# Substitutions in a nanobody against Culicoides glutathione transferase

Target, Culicoides glutathione transferase: MSTLSSPILYFDNRSPPVRSVLLVINYLNIPVEYKLIDLFKVEHLKEEFLKINPFHTVPCLKHNELLLTDSHAILMYLCDFYGKGSLLEIKTEKDRALIMNFLMFNATILFEREKIIMRKIFVTGSKEVDPKEVDAVEEAVDYLNKILGESEFVAGNQVSIADLSIVASFSTINLVLTFLEEKYQNVSKWFKKMKQLPCYEKGNQEGLNALQEVMDNICQGELKLKSKSEM

Starting nanobody, numbered sequentially along its chain: EVQLLESGGGEVQPGGSLRLSCAASGFTFSDSALHWYRQAPGKQREWVSTIWTDGSANYAESVKGRFTISRDNAKNTLYLQMSSLRAEDTAVYYCARYLDDDWLSAVWGQGTLVTVKP

This is the structural model for those sequences.
Amino acid sequence: MSTLSSPILYFDNRSPPVRSVLLVINYLNIPVEYKLIDLFKVEHLKEEFLKINPFHTVPCLKHNELLLTDSHAILMYLCDFYGKGSLLEIKTEKDRALIMNFLMFNATILFEREKIIMRKIFVTGSKEVDPKEVDAVEEAVDYLNKILGESEFVAGNQVSIADLSIVASFSTINLVLTFLEEKYQNVSKWFKKMKQLPCYEKGNQEGLNALQEVMDNICQGELKLKSKSEM
Amino acid sequence: EVQLLESGGGEVQPGGSLRLSCAASGFTFSDSALHWYRQAPGKQREWVSTIWTDGSANYAESVKGRFTISRDNAKNTLYLQMSSLRAEDTAVYYCARYLDDDWLSAVWGQGTLVTVKP
């Protein structure tokens, strides 16, 4: 572990992929230099940031000459570099394969489906969301519920970076969709455990609260989306 | 390429009225939610009002009953009618639109200053 250089994280904690990285940083107590890139002020498109990341996305991690612009690449890097000896340590190739499997589930299914709904709320101004889009998110959460019936955490019986990634996405869509505890018992039990992690408040809840504030201001509680289980 | 230009700010007496305008281009105006924000000296930018594509609107509690947001889709223009103005309404007012491919970021105009004289 380098004692001469701290990674630099370019971030906005309202972004779920950023919160996944903040969860790992706080879990492992990684010494990080934070650089706020305020997405609502469009700071990610300013020339000074484009020189660092021409794709203008956060999270963005710079560590010495290494530049990483994808949250899951950042999670793997930080876990491998700072996580040896910790409960997040990836000990076997089987564990790594399962963790990668569920990181990709979040990136290509859960988070992707939630973005469609969130975009409709924020960008297109629709107060109504297509029931098929709600069904698609609920299908992903149904799958998560089944997996969590077989193990305490997503990739096994020990917390991993896959849980830290998925909880950022899940907690975000849970701001607009209700997942009844009696239908989603395993997800509900898992989510309660994730909220009790020491890293959760600083890593996820603070940014989630900031996002909730924006949504409350825009919608003032008028945007109500029903899950299939409530219909 | 998205452009927003606010106008209509100025000085006004307490209890007075102003109408702000925001001229928009570079996107399909009628398909977008649109927002007013304001920033008082030394404070963070705060949300004022939102208007959705169906014409419905929401307001910050501090301005309810005094401010009316509206849109003219034929002119690609957003409005904020302000009445019963108070000293605490003094701020730079911004219109905003969230970007299509990143729902957590917005395009802002340059702002228009409203000063309510004490």

All structures and binding effects here are computed; none is measured.

## CDR2 and its neighbouring loops

Binder T53 grazes target T124 and G125. Does the T53I mutant bind better or worse than the starting design?

Better; predicted binding improves, and this mutant becomes the incumbent. I53 rests against target T124, probably because its larger, nonpolar side chain fills the space more fully.

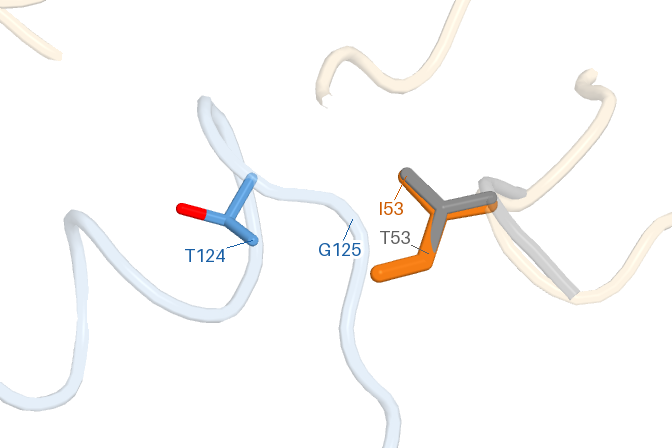
T53I beside target T124 and G125, with the old side chain gray, the new one orange and target residues blue. In every panel, a dashed line is a polar contact in that particular model; the description keeps to bonds found in a majority of the models.

Binder N58 hydrogen-bonds to the target's I218 backbone and touches Q220. In CDR3, Y98 contacts target F40, F122, V123 and I218, while W103 meets target M118, R119, F122 and L211. What does N58A+Y98F+W103I do to binding?

It greatly weakens predicted binding, leaving no reliable bound structure. Losing an amide, a hydroxyl and a broad ring could each contribute.

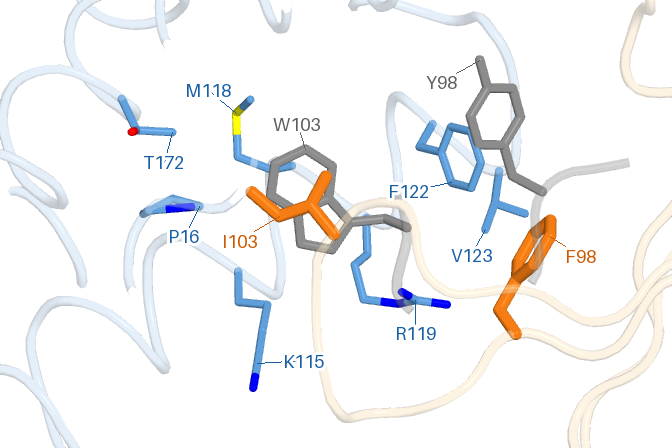
W103I and Y98F with target M118, R119, F122 and V123.

In CDR1, A33 makes backbone hydrogen bonds with target V123 and T124, and H35 touches target I218. CDR3's R97 brushes target V123. Which way does affinity move with A33Y+H35L+R97K?

Sharply downward, in the prediction, and the binder cannot be placed with confidence. Tyrosine may crowd the backbone pairing, though its effect is not isolated.

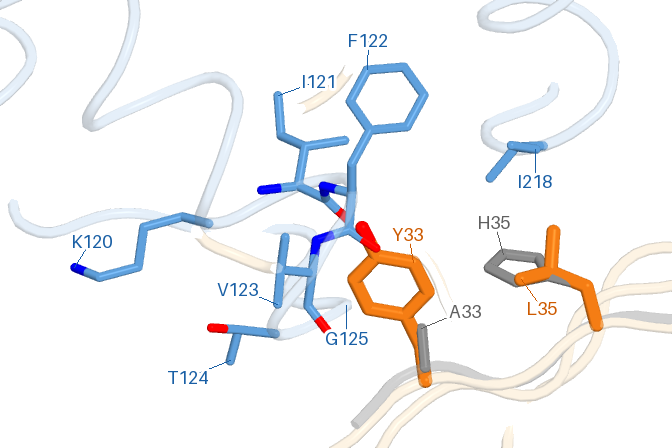
A33Y and H35L, laid onto the earlier design's pose, near target V123, T124 and I218.

## CDR3 and supporting contacts

Binder S105 lies against target L39. Does the S105D mutant lose affinity?

Yes, predicted affinity is lost. D105 only skims target L39 and H56. Binder R45 gains contact with target F40, but binder W52 loses target S126, binder L104 loses target L39, and binder W108 loses its hydrogen bond to the target's F40 backbone. A carboxylate probably sits poorly beside this nonpolar patch.

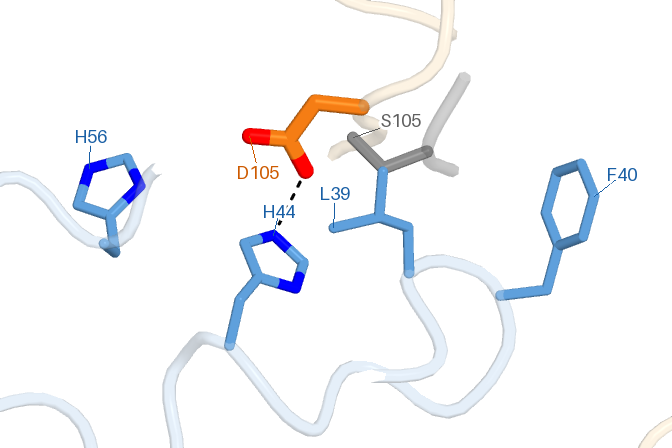
S105D with target L39, F40, H44 and H56.

Binder N58 meets target I218 and Q220, while binder Y98 and W103 both lean on target F122. Does N58V+Y98V+W103Y bind better or worse than the incumbent?

Far worse; computed binding drops, and no dependable complex emerges. The valines can supply neither the side-chain hydrogen bond nor the aromatic surface they replace, which may explain the loss.

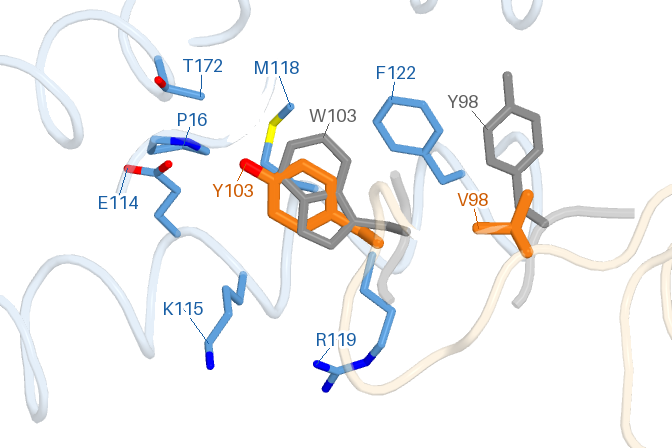
W103Y and Y98V near target M118, R119 and F122.

Binder S56 hydrogen-bonds to target K127, D102 grazes target L39 and H44, and W103 covers target M118, R119, F122 and L211. What does S56R+D102N+W103Y do to binding?

It strengthens predicted binding, and all three substitutions join the incumbent. Y103 keeps the tryptophan's partners except L211, N102 remains peripheral, and R56 lies against target K127 despite their like charges. Binder S105 gains a hydrogen bond to the target's L39 backbone, while Y98 loses target I218. CDR3 may settle better, but no single substitution can take the credit.

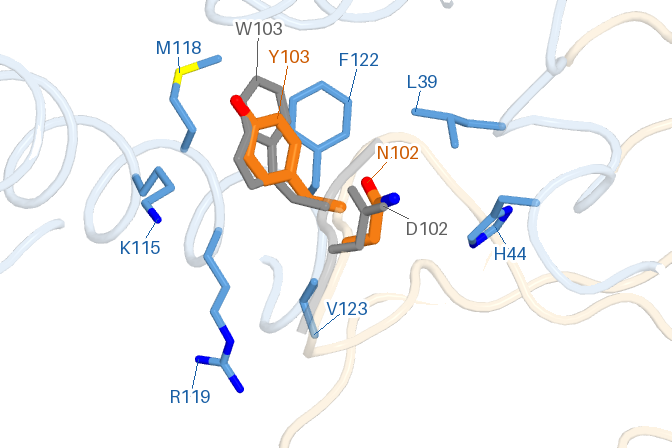
W103Y and D102N with target L39, H44, M118, R119 and F122.

Binder L104 nestles against target R14, S15 and L39, its backbone hydrogen-bonded to R14. Which way does affinity move with L104K?

Steeply downward, as modelled, with no trustworthy pose. Lysine probably sacrifices nonpolar packing while bringing positive charge near target R14.

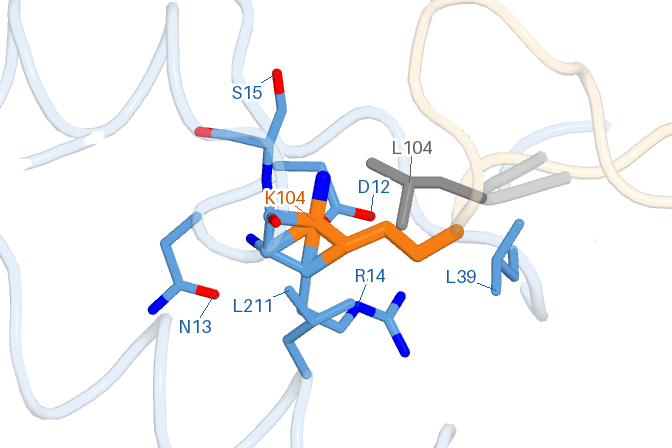
L104K beside target R14, S15 and L39.

Binder S105 now both touches target L39 and hydrogen-bonds to its backbone. Does S105I cost affinity?

Yes, affinity is expected to fall. I105 loses both interactions and merely brushes target H56. Since aspartate also fares worse, this site seems to prefer a small hydrogen-bond donor.

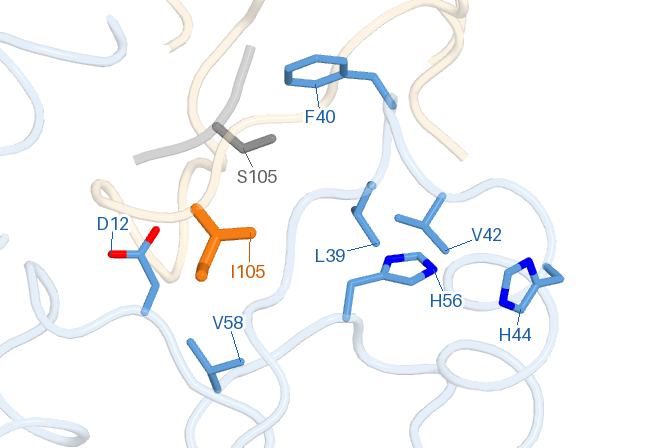
S105I near target L39, F40 and H56.

Binder Y98 contacts target F40 and F122, Y103 contacts target M118, R119 and F122, and L104 contacts target R14, S15 and L39. Does Y98F+Y103W+L104G bind better or worse than the incumbent?

Worse; predicted binding drops. F98 adds target V214 and I218, and W103 shifts to target S15, P16, F111, M118, T172 and L211, but G104 makes only glancing contacts. Losing the leucine may outweigh the new packing, though the effects cannot be separated.

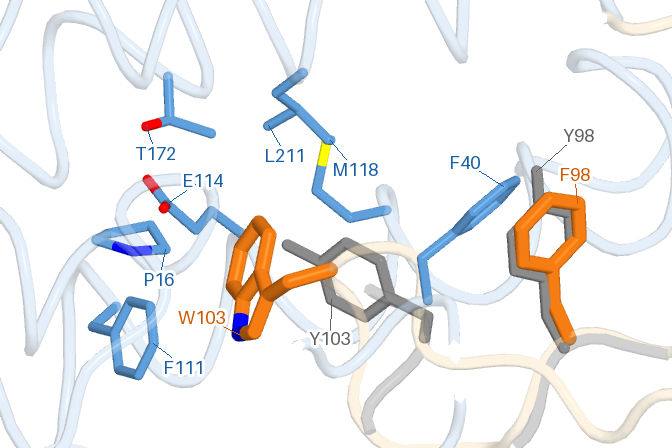
Y103W and Y98F near target P16, F40, M118 and L211, with the old binder laid onto the new pose.

Binder N58 engages target I218 and Q220, Y98 meets target F40 and F122, and L99 lightly touches target V123. What does N58L+Y98T+L99D do to binding?

It severely weakens computed binding, and the pose is uncertain. The missing amide, the missing ring and the added charge are all plausible causes.

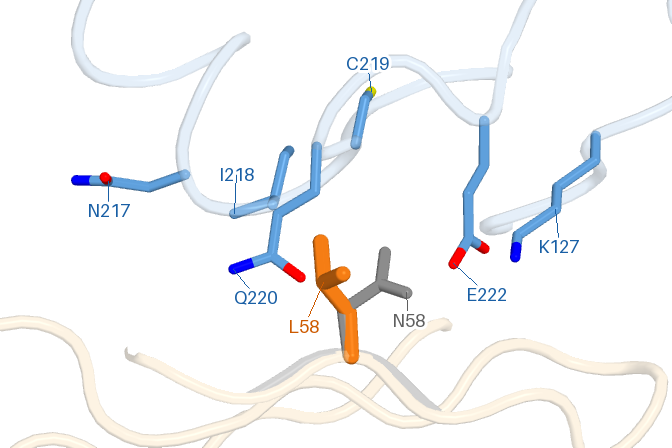
N58L, laid onto the earlier design's pose, beside target N217, I218 and Q220.

Binder Y98 sets its ring against target F40 and F122. Which way does affinity move with Y98T alone?

Far downward, by prediction, with no credible bound arrangement. This substitution suffices for a large loss, probably because threonine is too short to bridge the two phenylalanines.

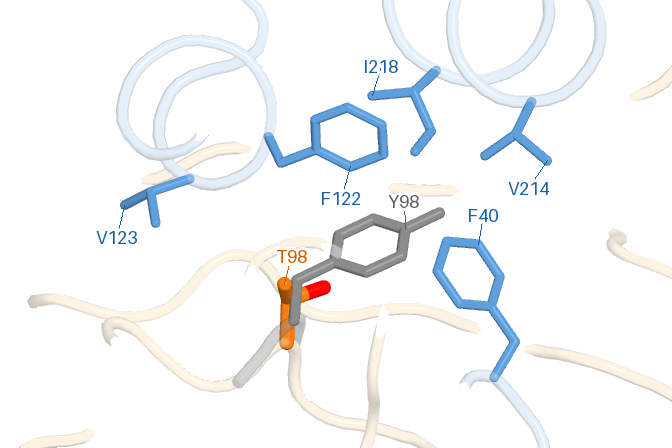
Y98T among target F40, F122, V123 and I218.

## Around the target's V123–K127 stretch

Binder A33 pairs backbones with target V123 and T124, Y59 hydrogen-bonds through its backbone to target Q220, and binder D101 has no steady partner. Does A33T+Y59E+D101L lose affinity?

Yes, much of the predicted affinity is lost, and no convincing pose remains. The old contacts involve only the binder's backbone, so they explain little. Crowding at position 33 would fit both this mutant and the one carrying A33Y, but remains conjecture.

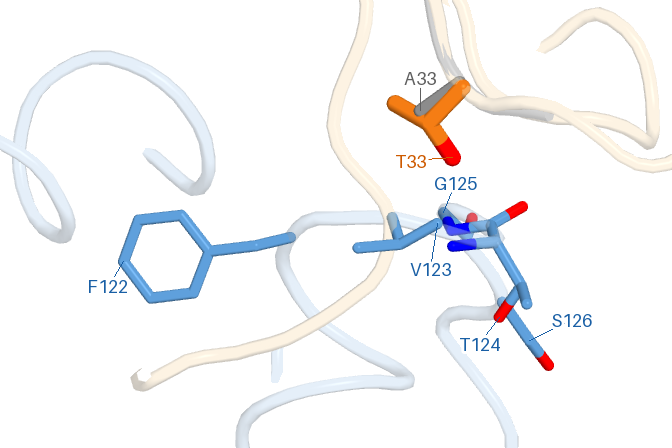
A33T, laid onto the earlier design's pose, beside target V123 and T124.

Binder W52 spreads over target G125, S126, K127 and C219. Does W52K bind better or worse than the incumbent?

Better; modelled binding improves, and W52K is kept. K52 touches only target G125, and framework W47 loses target I218 and Q220. However, A33 gains packing with target T124, N58 adds a hydrogen bond to the target's N217 backbone, and Y98 regains target I218. Removing the bulky ring may let neighbouring loops seat more closely.

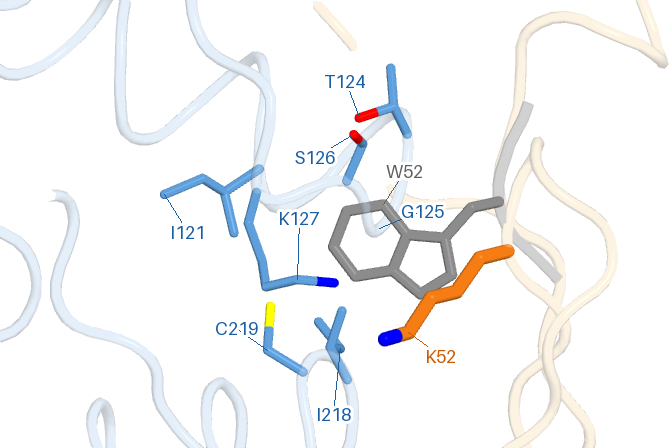
W52K with target G125, S126, K127 and C219.

Binder I53 touches target T124 and pairs with its backbone, Y98 contacts target F40, F122 and I218, and N102 skims target L39 and H44. What does I53F+Y98F+N102M do to binding?

It weakens predicted binding. F53 adds target S126, F98 adds target V214, and M102 stays peripheral. Binder D100 gains a salt bridge to target R119, and W108 reaches target K41. Yet Y103 loses target R119, and L104 loses its backbone hydrogen bonds to target R14 and F40. That anchoring may matter more than the added contacts.

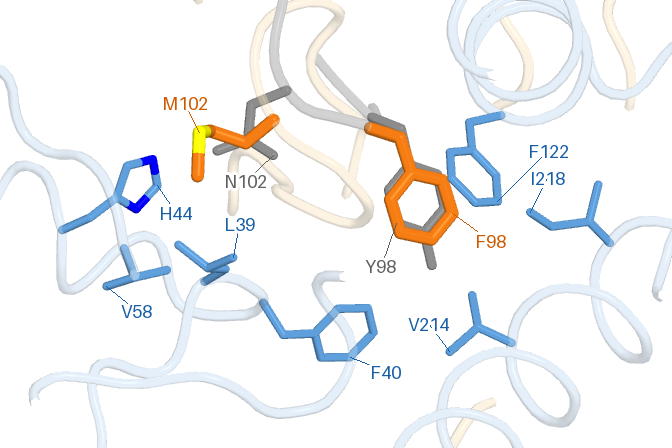
Y98F and N102M near target L39, F40, H44, F122 and V214.

Binder R56 now has no lasting target contact. Which way does affinity move with R56S?

Essentially nowhere; predicted affinity stays put, and the incumbent keeps R56. Serine also lacks a steady partner, suggesting that this position matters little in this background.

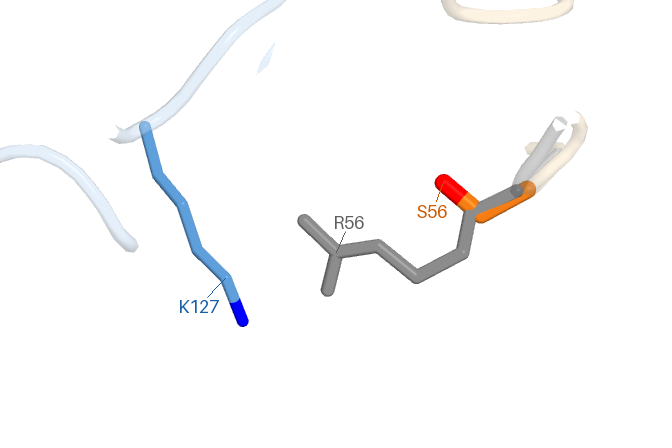
R56S with target K127.

## What the target wants

The best design carries W52K+T53I+S56R+D102N+W103Y. It is predicted to bind far better than the starting design, and its interface is modelled with moderate confidence.

Its sequence: EVQLLESGGGEVQPGGSLRLSCAASGFTFSDSALHWYRQAPGKQREWVSTIKIDGRANYAESVKGRFTISRDNAKNTLYLQMSSLRAEDTAVYYCARYLDDNYLSAVWGQGTLVTVKP

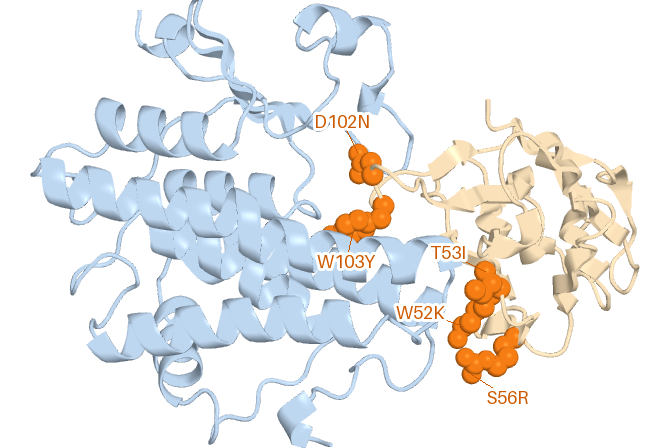
The final complex, with the target pale blue, the binder pale orange and side chains that differ from the start as orange spheres.

The predictions favor a CDR3 with tyrosine at 98 bridging target F40 and F122, leucine at 104 against target R14, S15 and L39, and serine at 105 bonding to the target's L39 backbone. An aromatic residue at 103 appears to suit target M118, R119 and F122, though tyrosine's advantage is never isolated. In CDR2, they favor lysine over tryptophan at 52, and isoleucine at 53 against target T124.

Small A33 beside target V123, H35 on target I218, and N58's amide at the target's N217–I218 backbone look worth keeping, although each changes only in combinations. Framework Y37 and W108 contact target F40 but are untested.

The predictions disfavor shrinking binder position 98, putting positive charge at 104, and placing an acidic or bulky residue at 105. Extra contacts seem to offer little when they come at the expense of CDR3's backbone hydrogen bonds.